Variants of a minibinder against a streptococcal DUF1934 protein

The target is a DUF1934 domain-containing protein from Streptococcus.

Target sequence: MKITIKNKIQMGSETELIHEEHQGELTIKGDYHYLVYQNEEAEKVVLKFKLDELLMTRFSKPQSLMRFVANELALCSIPTPMGTQKMVTKTHHFELSQDVLTLSYELLPHAESEDALATYQISISWL

Starting binder sequence: MTFEEFVLDFYRRMKAEMERQAKITEDEIERTVAKYLSKIFPGLSRKSLLRKLRRIKRKAARQ

A model of the two together, with the target as the first chain:
């Protein structure tokens, strides 16, 4: 199935508009949707989500983890040669429909950061 | 902290680590930085981040 990701990313005065299309698969098990595709780096990505939460696992070696929880802060872990980079997401909007997930969030270096490193408005559709 | 400050700090940390490992070229350092920044900032490509890093470094050098 076709997966479309549209992303508006703001970093200071810069804005990037990203449009991605991937071939992937959706599995629904219990409350969770599992959307699986391969990114441009040929890494498997699993988007595990429900009405108020998304967990993105990127299967690099070692794997990285980004979590998004509606109206809450969540912790992310990104392995690097300098050690694991911890990041925080602050999610403002989260809406799951039948065939589209939309969310907006801020990426922060720490839970107490007052300014975002980047602001994201993202839609993920699988129809 | 701004996106530019984070990127410059990440570059400086990576440069120190790669020099400790006897990595030898500035281009290799920059490409490694862009690789890992693309994991931290999903949606931003290595190519885009490499260009941003190079611009940020030039801006910092003009200080």
């Amino acid at each position: 199935m076709k997966i479309t990701i549209k992303n508006k990313i703001q970093m200071g005065s810069e804005t990037e508009l990203i449009h991605e299309e991937h071939q992937g698969e959706l599995t629904i098990k219990g409350d969770y949707h599992y959307l699986v595709y391969q990114n441009e780096e040929a890494e498997k990505v699993v988007l595990k989500f429900k009405l108020d939460e998304l967990l993105m696992t990127r299967f690099s070696k070692p794997q990285s983890l980004m979590r998004f929880v509606a109206n809450e802060l969540a912790l992310c872990s990104i392995p690097t040669p300098m050690g694991t980079q911890k990041m925080v997401t602050k999610t403002h909007h989260f809406e799951l429909s039948q065939d589209v997930l939309t969310l907006s969030y801020e990426l922060l270096p720490h839970a107490e950061s007052e300014d975002a490193l980047a602001t994201y408005q993202i839609s993920i559709s699988w129809l | 902290m701004t996106f530019e400050e984070f990127v410059l700090d990440f570059y400086r940390r990576m440069k120190a680590e790669m020099e400790r490992q006897a990595k030898i070229t500035e281009d290799e350092i920059e490409r490694t930085v862009a690789k890992y920044l693309s994991k931290i900032f999903p949606g931003l490509s290595r190519k885009s981040l490499l260009r941003k890093l190079r611009r940020i470094k030039r801006k910092a050098a003009r200080q």

All structures and effects on binding described here are computed predictions, not measurements.

1. The first round applies I40Y to the starting design. Binder Ile40, in helix 2, lies against target Ile78, Gln85 and Met87. Predicted binding is weaker, and the start remains the incumbent. The tyrosine keeps these neighbours and adds hydrogen bonds to the target backbone at Ile78 and Gln85, but contacts shift elsewhere, with binder Phe10 leaving target Thr80 and binder Lys39 losing its salt bridge. The larger ring may fit only at the expense of its surroundings.

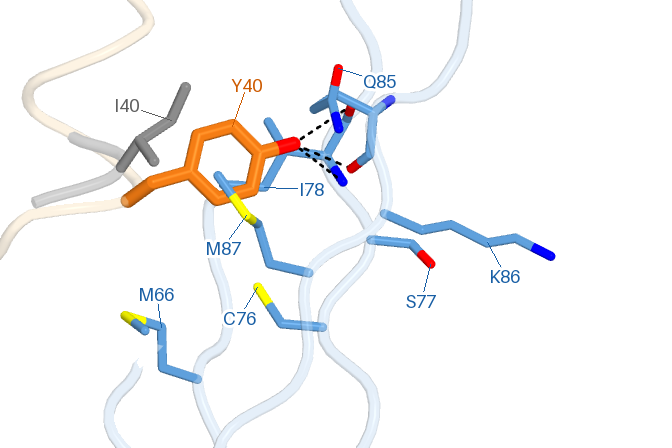
I40Y near target Ile78, Gln85 and Met87, with the old side chain in gray, the new one in orange and target residues in blue. Throughout, dashed lines are the polar contacts of just the one model drawn; the discussion ignores those that don't recur across predictions.

2. F6S/R55N alters binder Phe6, which rests on target Gln85, Met87 and Leu117 from helix 1, and binder Arg55, which forms a salt bridge with target Glu14 from helix 3. The pair ranks worse. Ser6 only grazes Leu117, and Asn55 has no lasting partner. Lost hydrophobic packing is a plausible cause, although this round cannot separate the two changes.

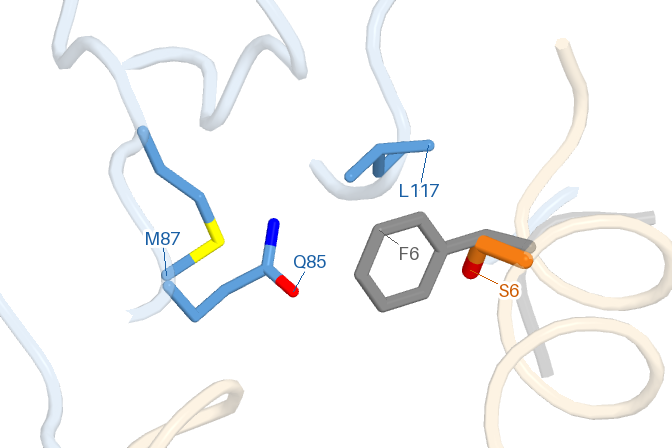
F6S with target Gln85, Met87 and Leu117.

3. R55H changes only the arginine that pairs with target Glu14. Predicted binding is essentially unchanged, and the incumbent stays. The histidine makes no stable contact, so this salt bridge seems dispensable, which points to F6S as the likelier cost in round 2.

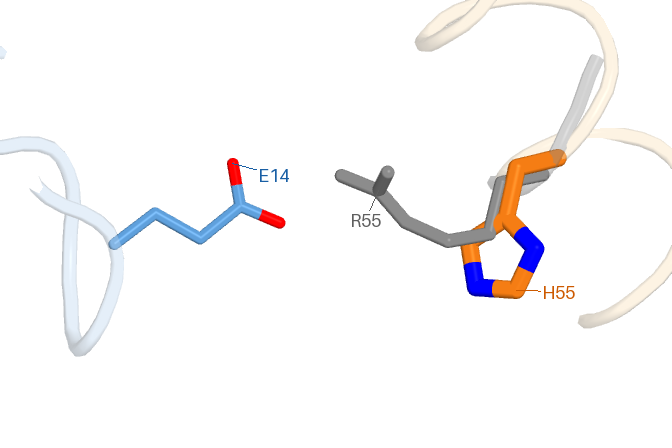
R55H beside target Glu14.

4. F6Y adds a hydroxyl to the binder ring that meets target Gln85, Met87 and Leu117. The variant ranks level with the incumbent and is not adopted. Tyr6 gives up Gln85 but still covers Met87 and Leu117, suggesting that the useful feature is an aromatic ring over these hydrophobic side chains.

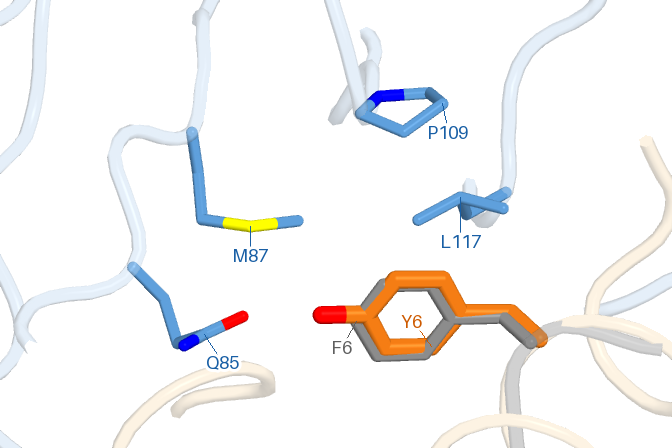
F6Y among target Gln85, Met87, Pro109 and Leu117.

5. P42S falls in the binder loop after helix 2, where Pro42 contacts target Met56, Met66 and Tyr120 and makes a backbone hydrogen bond to Tyr120. Predicted binding is stronger, and this variant becomes the incumbent. Ser42 retains the hydrogen bond without the proline's packing, while binder Phe6 loses target Gln85. The contacts do not explain the gain; possibly the loop settles more easily without proline's backbone constraint.

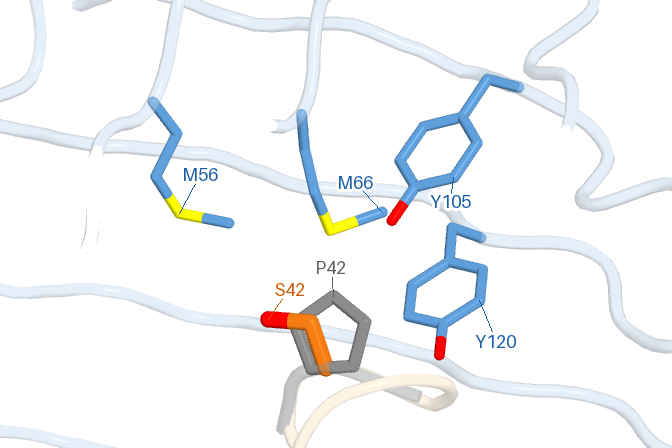
P42S with target Met56, Met66, Tyr105 and Tyr120.

6. In F6V/L44I, the changes affect binder Phe6, now against target Met87, Pro109 and Leu117, and binder loop residue Leu44, against target Ile9, Met11 and Glu16. The result ranks far worse. Ile44 keeps the leucine's partners, whereas Val6 reaches only Leu117, and binder Ile40 also loses Met87. Uncovering that methionine is a likely cost, though the altered branching at position 44 may contribute.

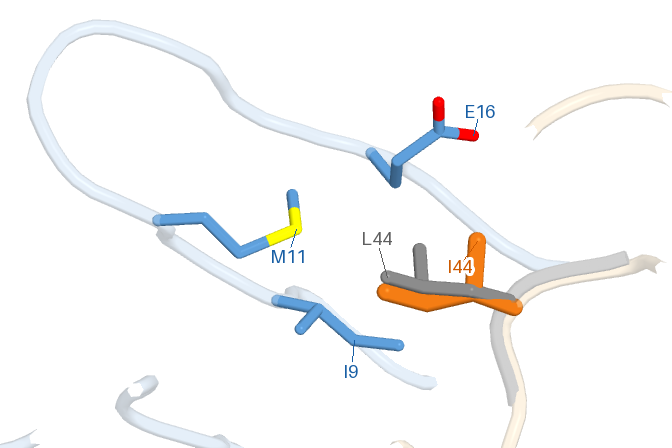
L44I against target Ile9, Met11 and Glu16.

7. I40V/G43F replaces the binder isoleucine on target Ile78, Gln85 and Met87, along with a loop glycine that skims target Asn7, Ile9, Ile18 and Glu20. Weaker binding is predicted. Val40 no longer reaches Gln85, and Phe43 meets target Ile5, Met56 and Ile122. The shorter side chain may fill its site less well, or the loop may accommodate a bulky residue poorly in place of glycine.

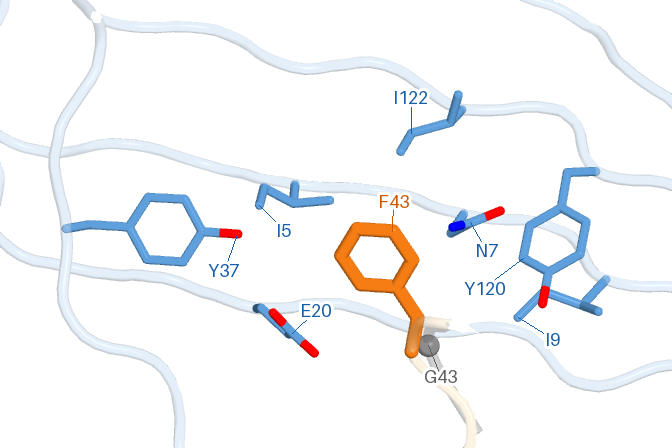
G43F amid target Ile5, Asn7, Ile9, Glu20 and Ile122.

8. Both changes in S48Y/K52P lie in binder helix 3. Ser48 hydrogen-bonds to target Glu16, while Lys52 touches target Met11 and forms salt bridges with Glu14 and Glu16. This variant ranks worse. Tyr48 finds no consistent partner, Pro52 only brushes Glu14, and the binder shifts on the target. Proline lacks the amide hydrogen needed for helical hydrogen bonding and may distort the helix, but its effect is not isolated.

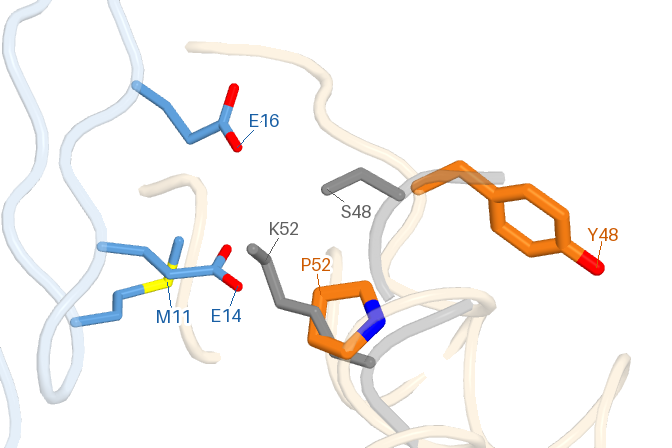
S48Y/K52P near target Met11, Glu14 and Glu16.

9. F6I alone substitutes the binder ring that spans target Met87, Pro109 and Leu117. Predicted binding is far weaker. Ile6 holds only Leu117, and binder Glu4 comes close to the like-charged target Glu14, as it also does in round 6. Hydrophobicity alone appears insufficient here, since a branched aliphatic side chain lacks the reach and flat face of a ring.

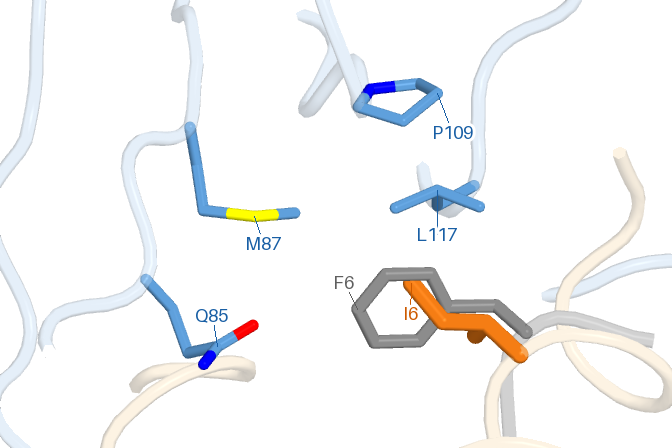
F6I with target Gln85, Met87, Pro109 and Leu117.

10. G43V/S48R exchanges binder Gly43, in light contact with target Asn7, Ile9, Ile18 and Glu20, and binder Ser48, the hydrogen-bond partner of target Glu16. The combination ranks far worse. Val43 sits against Asn7 and Ile9, and Arg48 gains a salt bridge to Glu16, but the backbone hydrogen bond to target Tyr120 passes from binder Ser42 to Phe41. This hints that valine rearranges the loop, although a cost from the arginine cannot be excluded.

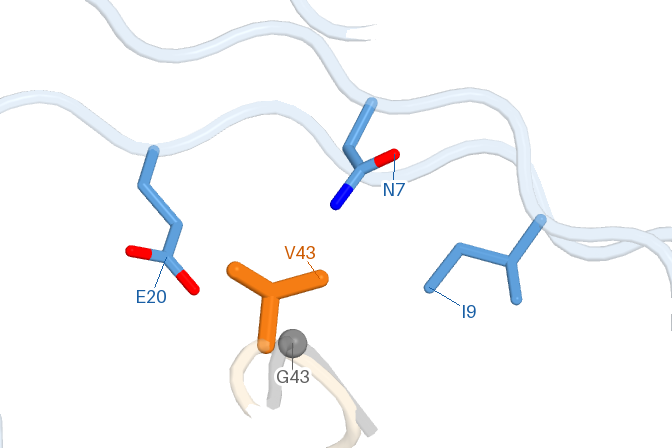
G43V beside target Asn7, Ile9 and Glu20.

11. A22G/K52Y combines a change at binder Ala22, a loop residue without regular target contact, with one at Lys52, which touches target Met11 and pairs with Glu14 and Glu16. The variant ranks better and becomes the incumbent, carrying both changes forward with P42S. Gly22 also lacks a partner, Tyr52 leans on Glu14, and the lysine's salt bridges disappear along with the hydrogen bond from binder Ser48. These contacts offer no clear explanation, and neither change can be credited alone.

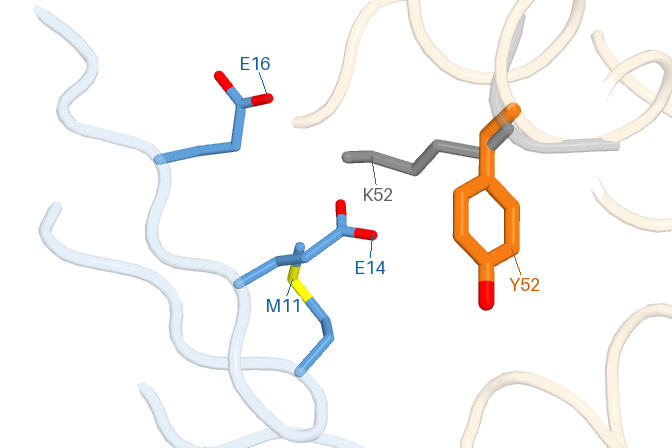
K52Y with target Met11, Glu14 and Glu16.

12. F6I is now applied to the new incumbent, in which binder Phe6 still covers target Met87, Pro109 and Leu117. Binding is predicted to be weaker. Ile6 again retains only Leu117, and added helix 3 contacts, including a salt bridge from binder Arg51 to target Glu16, do not compensate. A loss in both backgrounds supports a preference for an aromatic residue here.

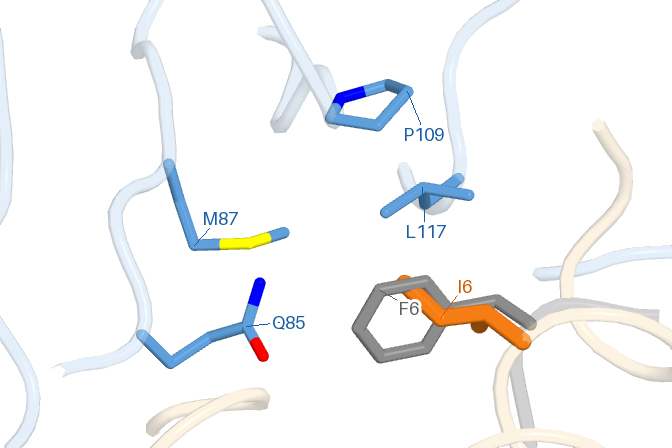
F6I alongside target Gln85, Met87, Pro109 and Leu117.

13. F10I/F41L involves two other binder phenylalanines: Phe10 in helix 1, on target Thr80 and Met82, and Phe41 in the loop, on target Leu107, Leu117 and Ala118. Predicted binding is much weaker. Ile10 loses regular contact, Leu41 only skims the target, and binder Ser42 loses its backbone hydrogen bond to target Tyr120. Both replacements probably fill their sites less fully than the rings, though their shares of the loss are unknown.

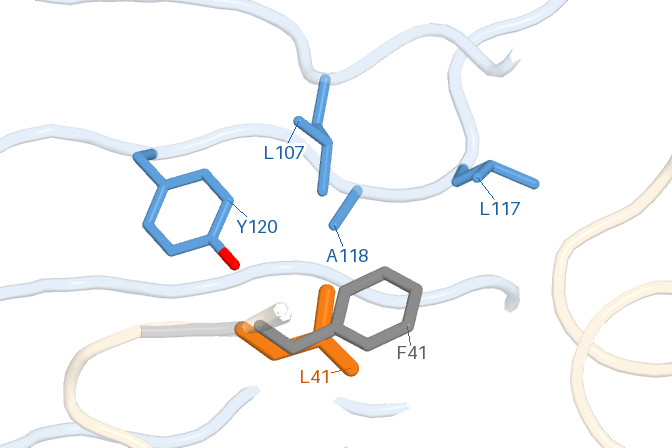
F41L among target Leu107, Leu117, Ala118 and Tyr120.

14. M18L changes a methionine in binder helix 1 that has no persistent target contact. The ranking is about the same, so the incumbent is kept. Leu18 grazes target Pro81 and binder Phe3 picks up target Leu117, additions that seem too marginal to matter.

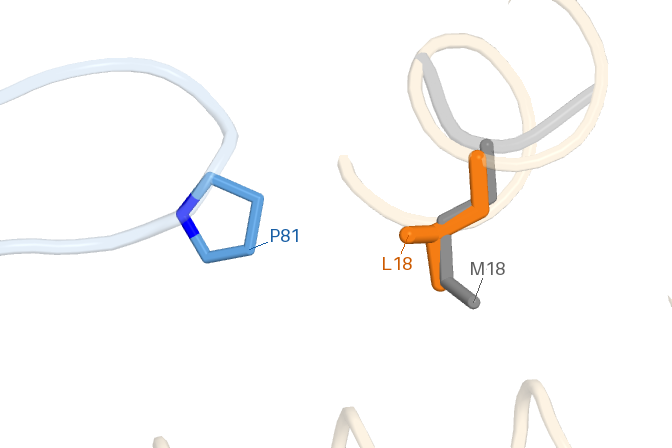
M18L near target Pro81.

15. S42A removes the hydroxyl from binder Ser42, whose backbone hydrogen-bonds to target Tyr120. Predicted binding holds steady, and serine is retained. Ala42 makes the same backbone bond. The gain in round 5 therefore probably reflects replacing proline with a small, less constrained residue, with little owed to the hydroxyl.

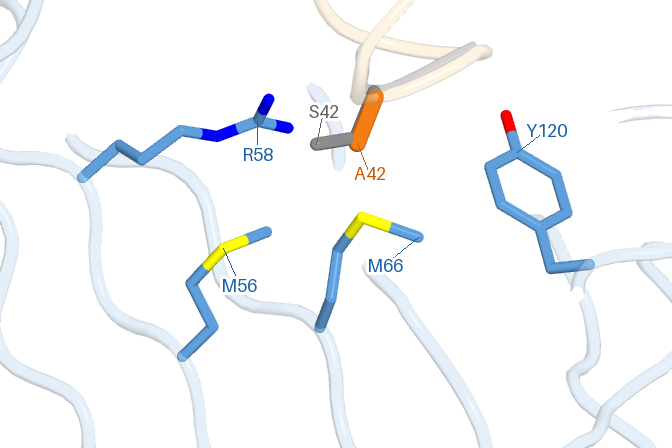
S42A with target Met56, Arg58, Met66 and Tyr120.

16. K39I replaces the lysine in binder helix 2 that forms salt bridges with target Glu41 and Glu43. The variant ranks about equal to the incumbent and is not carried forward. Ile39 rests on target Ser60, and binder Lys35 gains a hydrogen bond to the backbone of target Lys61. Either the new contacts offset the lost charge pairs, or those pairs contribute little, as is common where water competes for them.

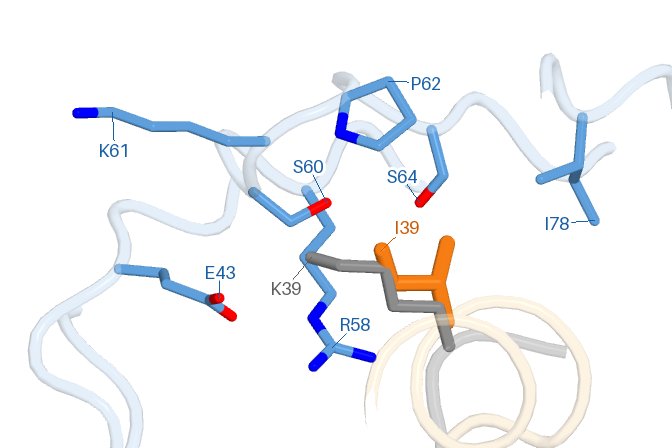
K39I near target Glu43, Arg58, Ser60 and Lys61.

17. F41V is a single change to the binder loop residue seated on target Leu107, Leu117 and Ala118. It ranks worse. Val41 makes only glancing contact with target Leu107 and Tyr120, and a new hydrogen bond from binder Ser42 to target Arg58 does not make up the difference. In agreement with round 13, this hydrophobic patch appears to need a large side chain.

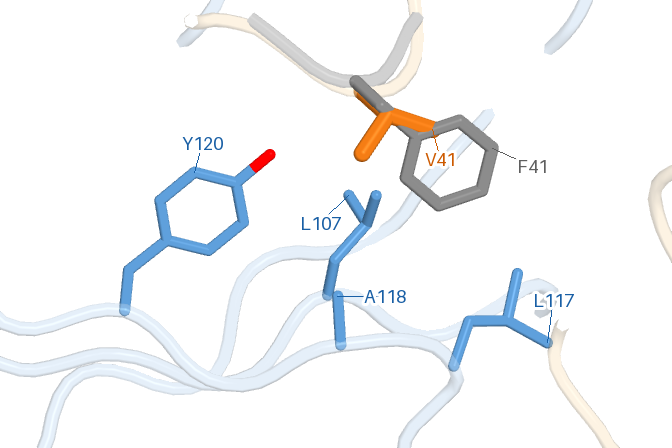
F41V with target Leu107, Leu117, Ala118 and Tyr120.

18. K39Y/Y52N alters binder Lys39, paired with target Glu41 and Glu43, and binder Tyr52, which lies against target Glu14. There is no appreciable change in predicted binding, and the incumbent stands. Tyr39 hydrogen-bonds to Glu43 and contacts target Arg58 and Ser60, while Asn52 scarcely reaches target Glu16 and binder Arg55 loses its salt bridge. Both positions may be tolerant, although a gain at one could mask a loss at the other.

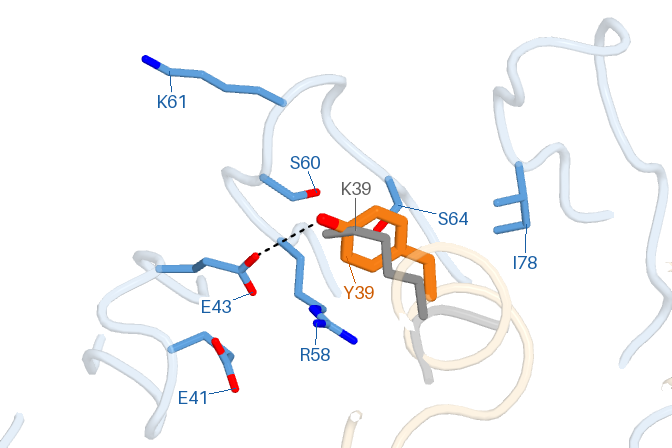
K39Y amid target Glu41, Glu43, Arg58 and Ser60.

19. F6K/L44M changes binder Phe6, over target Met87, Pro109 and Leu117, and binder Leu44, beside target Ile9, Met11 and Glu16. Predicted binding is weaker. Lys6 touches Leu117 and hydrogen-bonds to target Gln85 but leaves Met87 and Pro109, while Met44 keeps Ile9 and Met11. The earlier rounds make loss of the ring the likelier cause, though L44M is not tested alone.

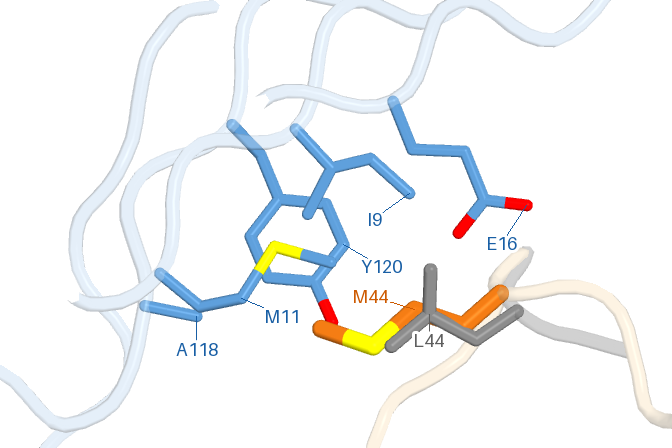
L44M near target Ile9, Met11 and Glu16.

The best design overall is the incumbent from round 11, which carries A22G/P42S/K52Y. It ranks far better than the start, and its interface is predicted with confidence.

Final binder sequence: MTFEEFVLDFYRRMKAEMERQGKITEDEIERTVAKYLSKIFSGLSRKSLLRYLRRIKRKAARQ

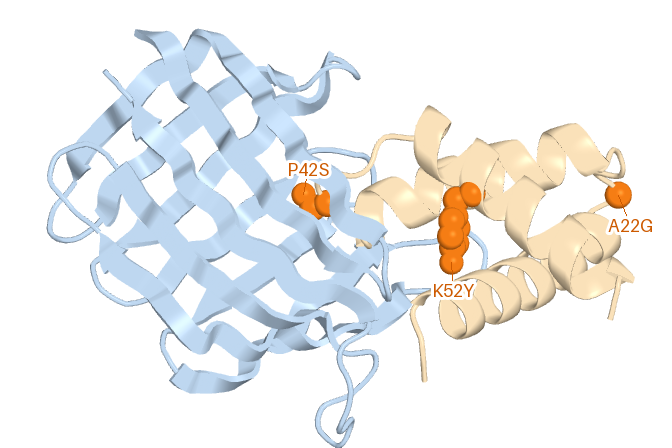
The final complex, with the target in pale blue, the binder in pale orange and the side chains that differ from the start as orange spheres.

The predictions favor a binder that covers this target's hydrophobic patches with side chains of matching size and shape. Single changes support an aromatic ring, Phe or Tyr, at binder position 6 over target Met87 and Leu117, and Phe at position 41 over target Leu107, Leu117 and Ala118. At position 40, against target Ile78 and Met87, Ile is preferred to Tyr. In the model, binder Phe10, Met14 and Tyr36 also cover the target loop from Thr80 to Met82, and binder Leu44 covers target Ile9 and Met11, although none is varied alone.

In the binder loop, the predictions favor Ser or Ala over Pro at position 42, with the backbone hydrogen bond to target Tyr120 intact. Gly is the safer choice at 43, since both paired variants that replace it rank worse. Gly22 and Tyr52 are favored as a pair, and the salt bridges of binder Lys39, Lys52 and Arg55 appear replaceable. The changes to avoid are those that remove the ring at 6 or 41, and probably those that add bulk at 40 or 43 or put proline within helix 3, even when they bring new contacts.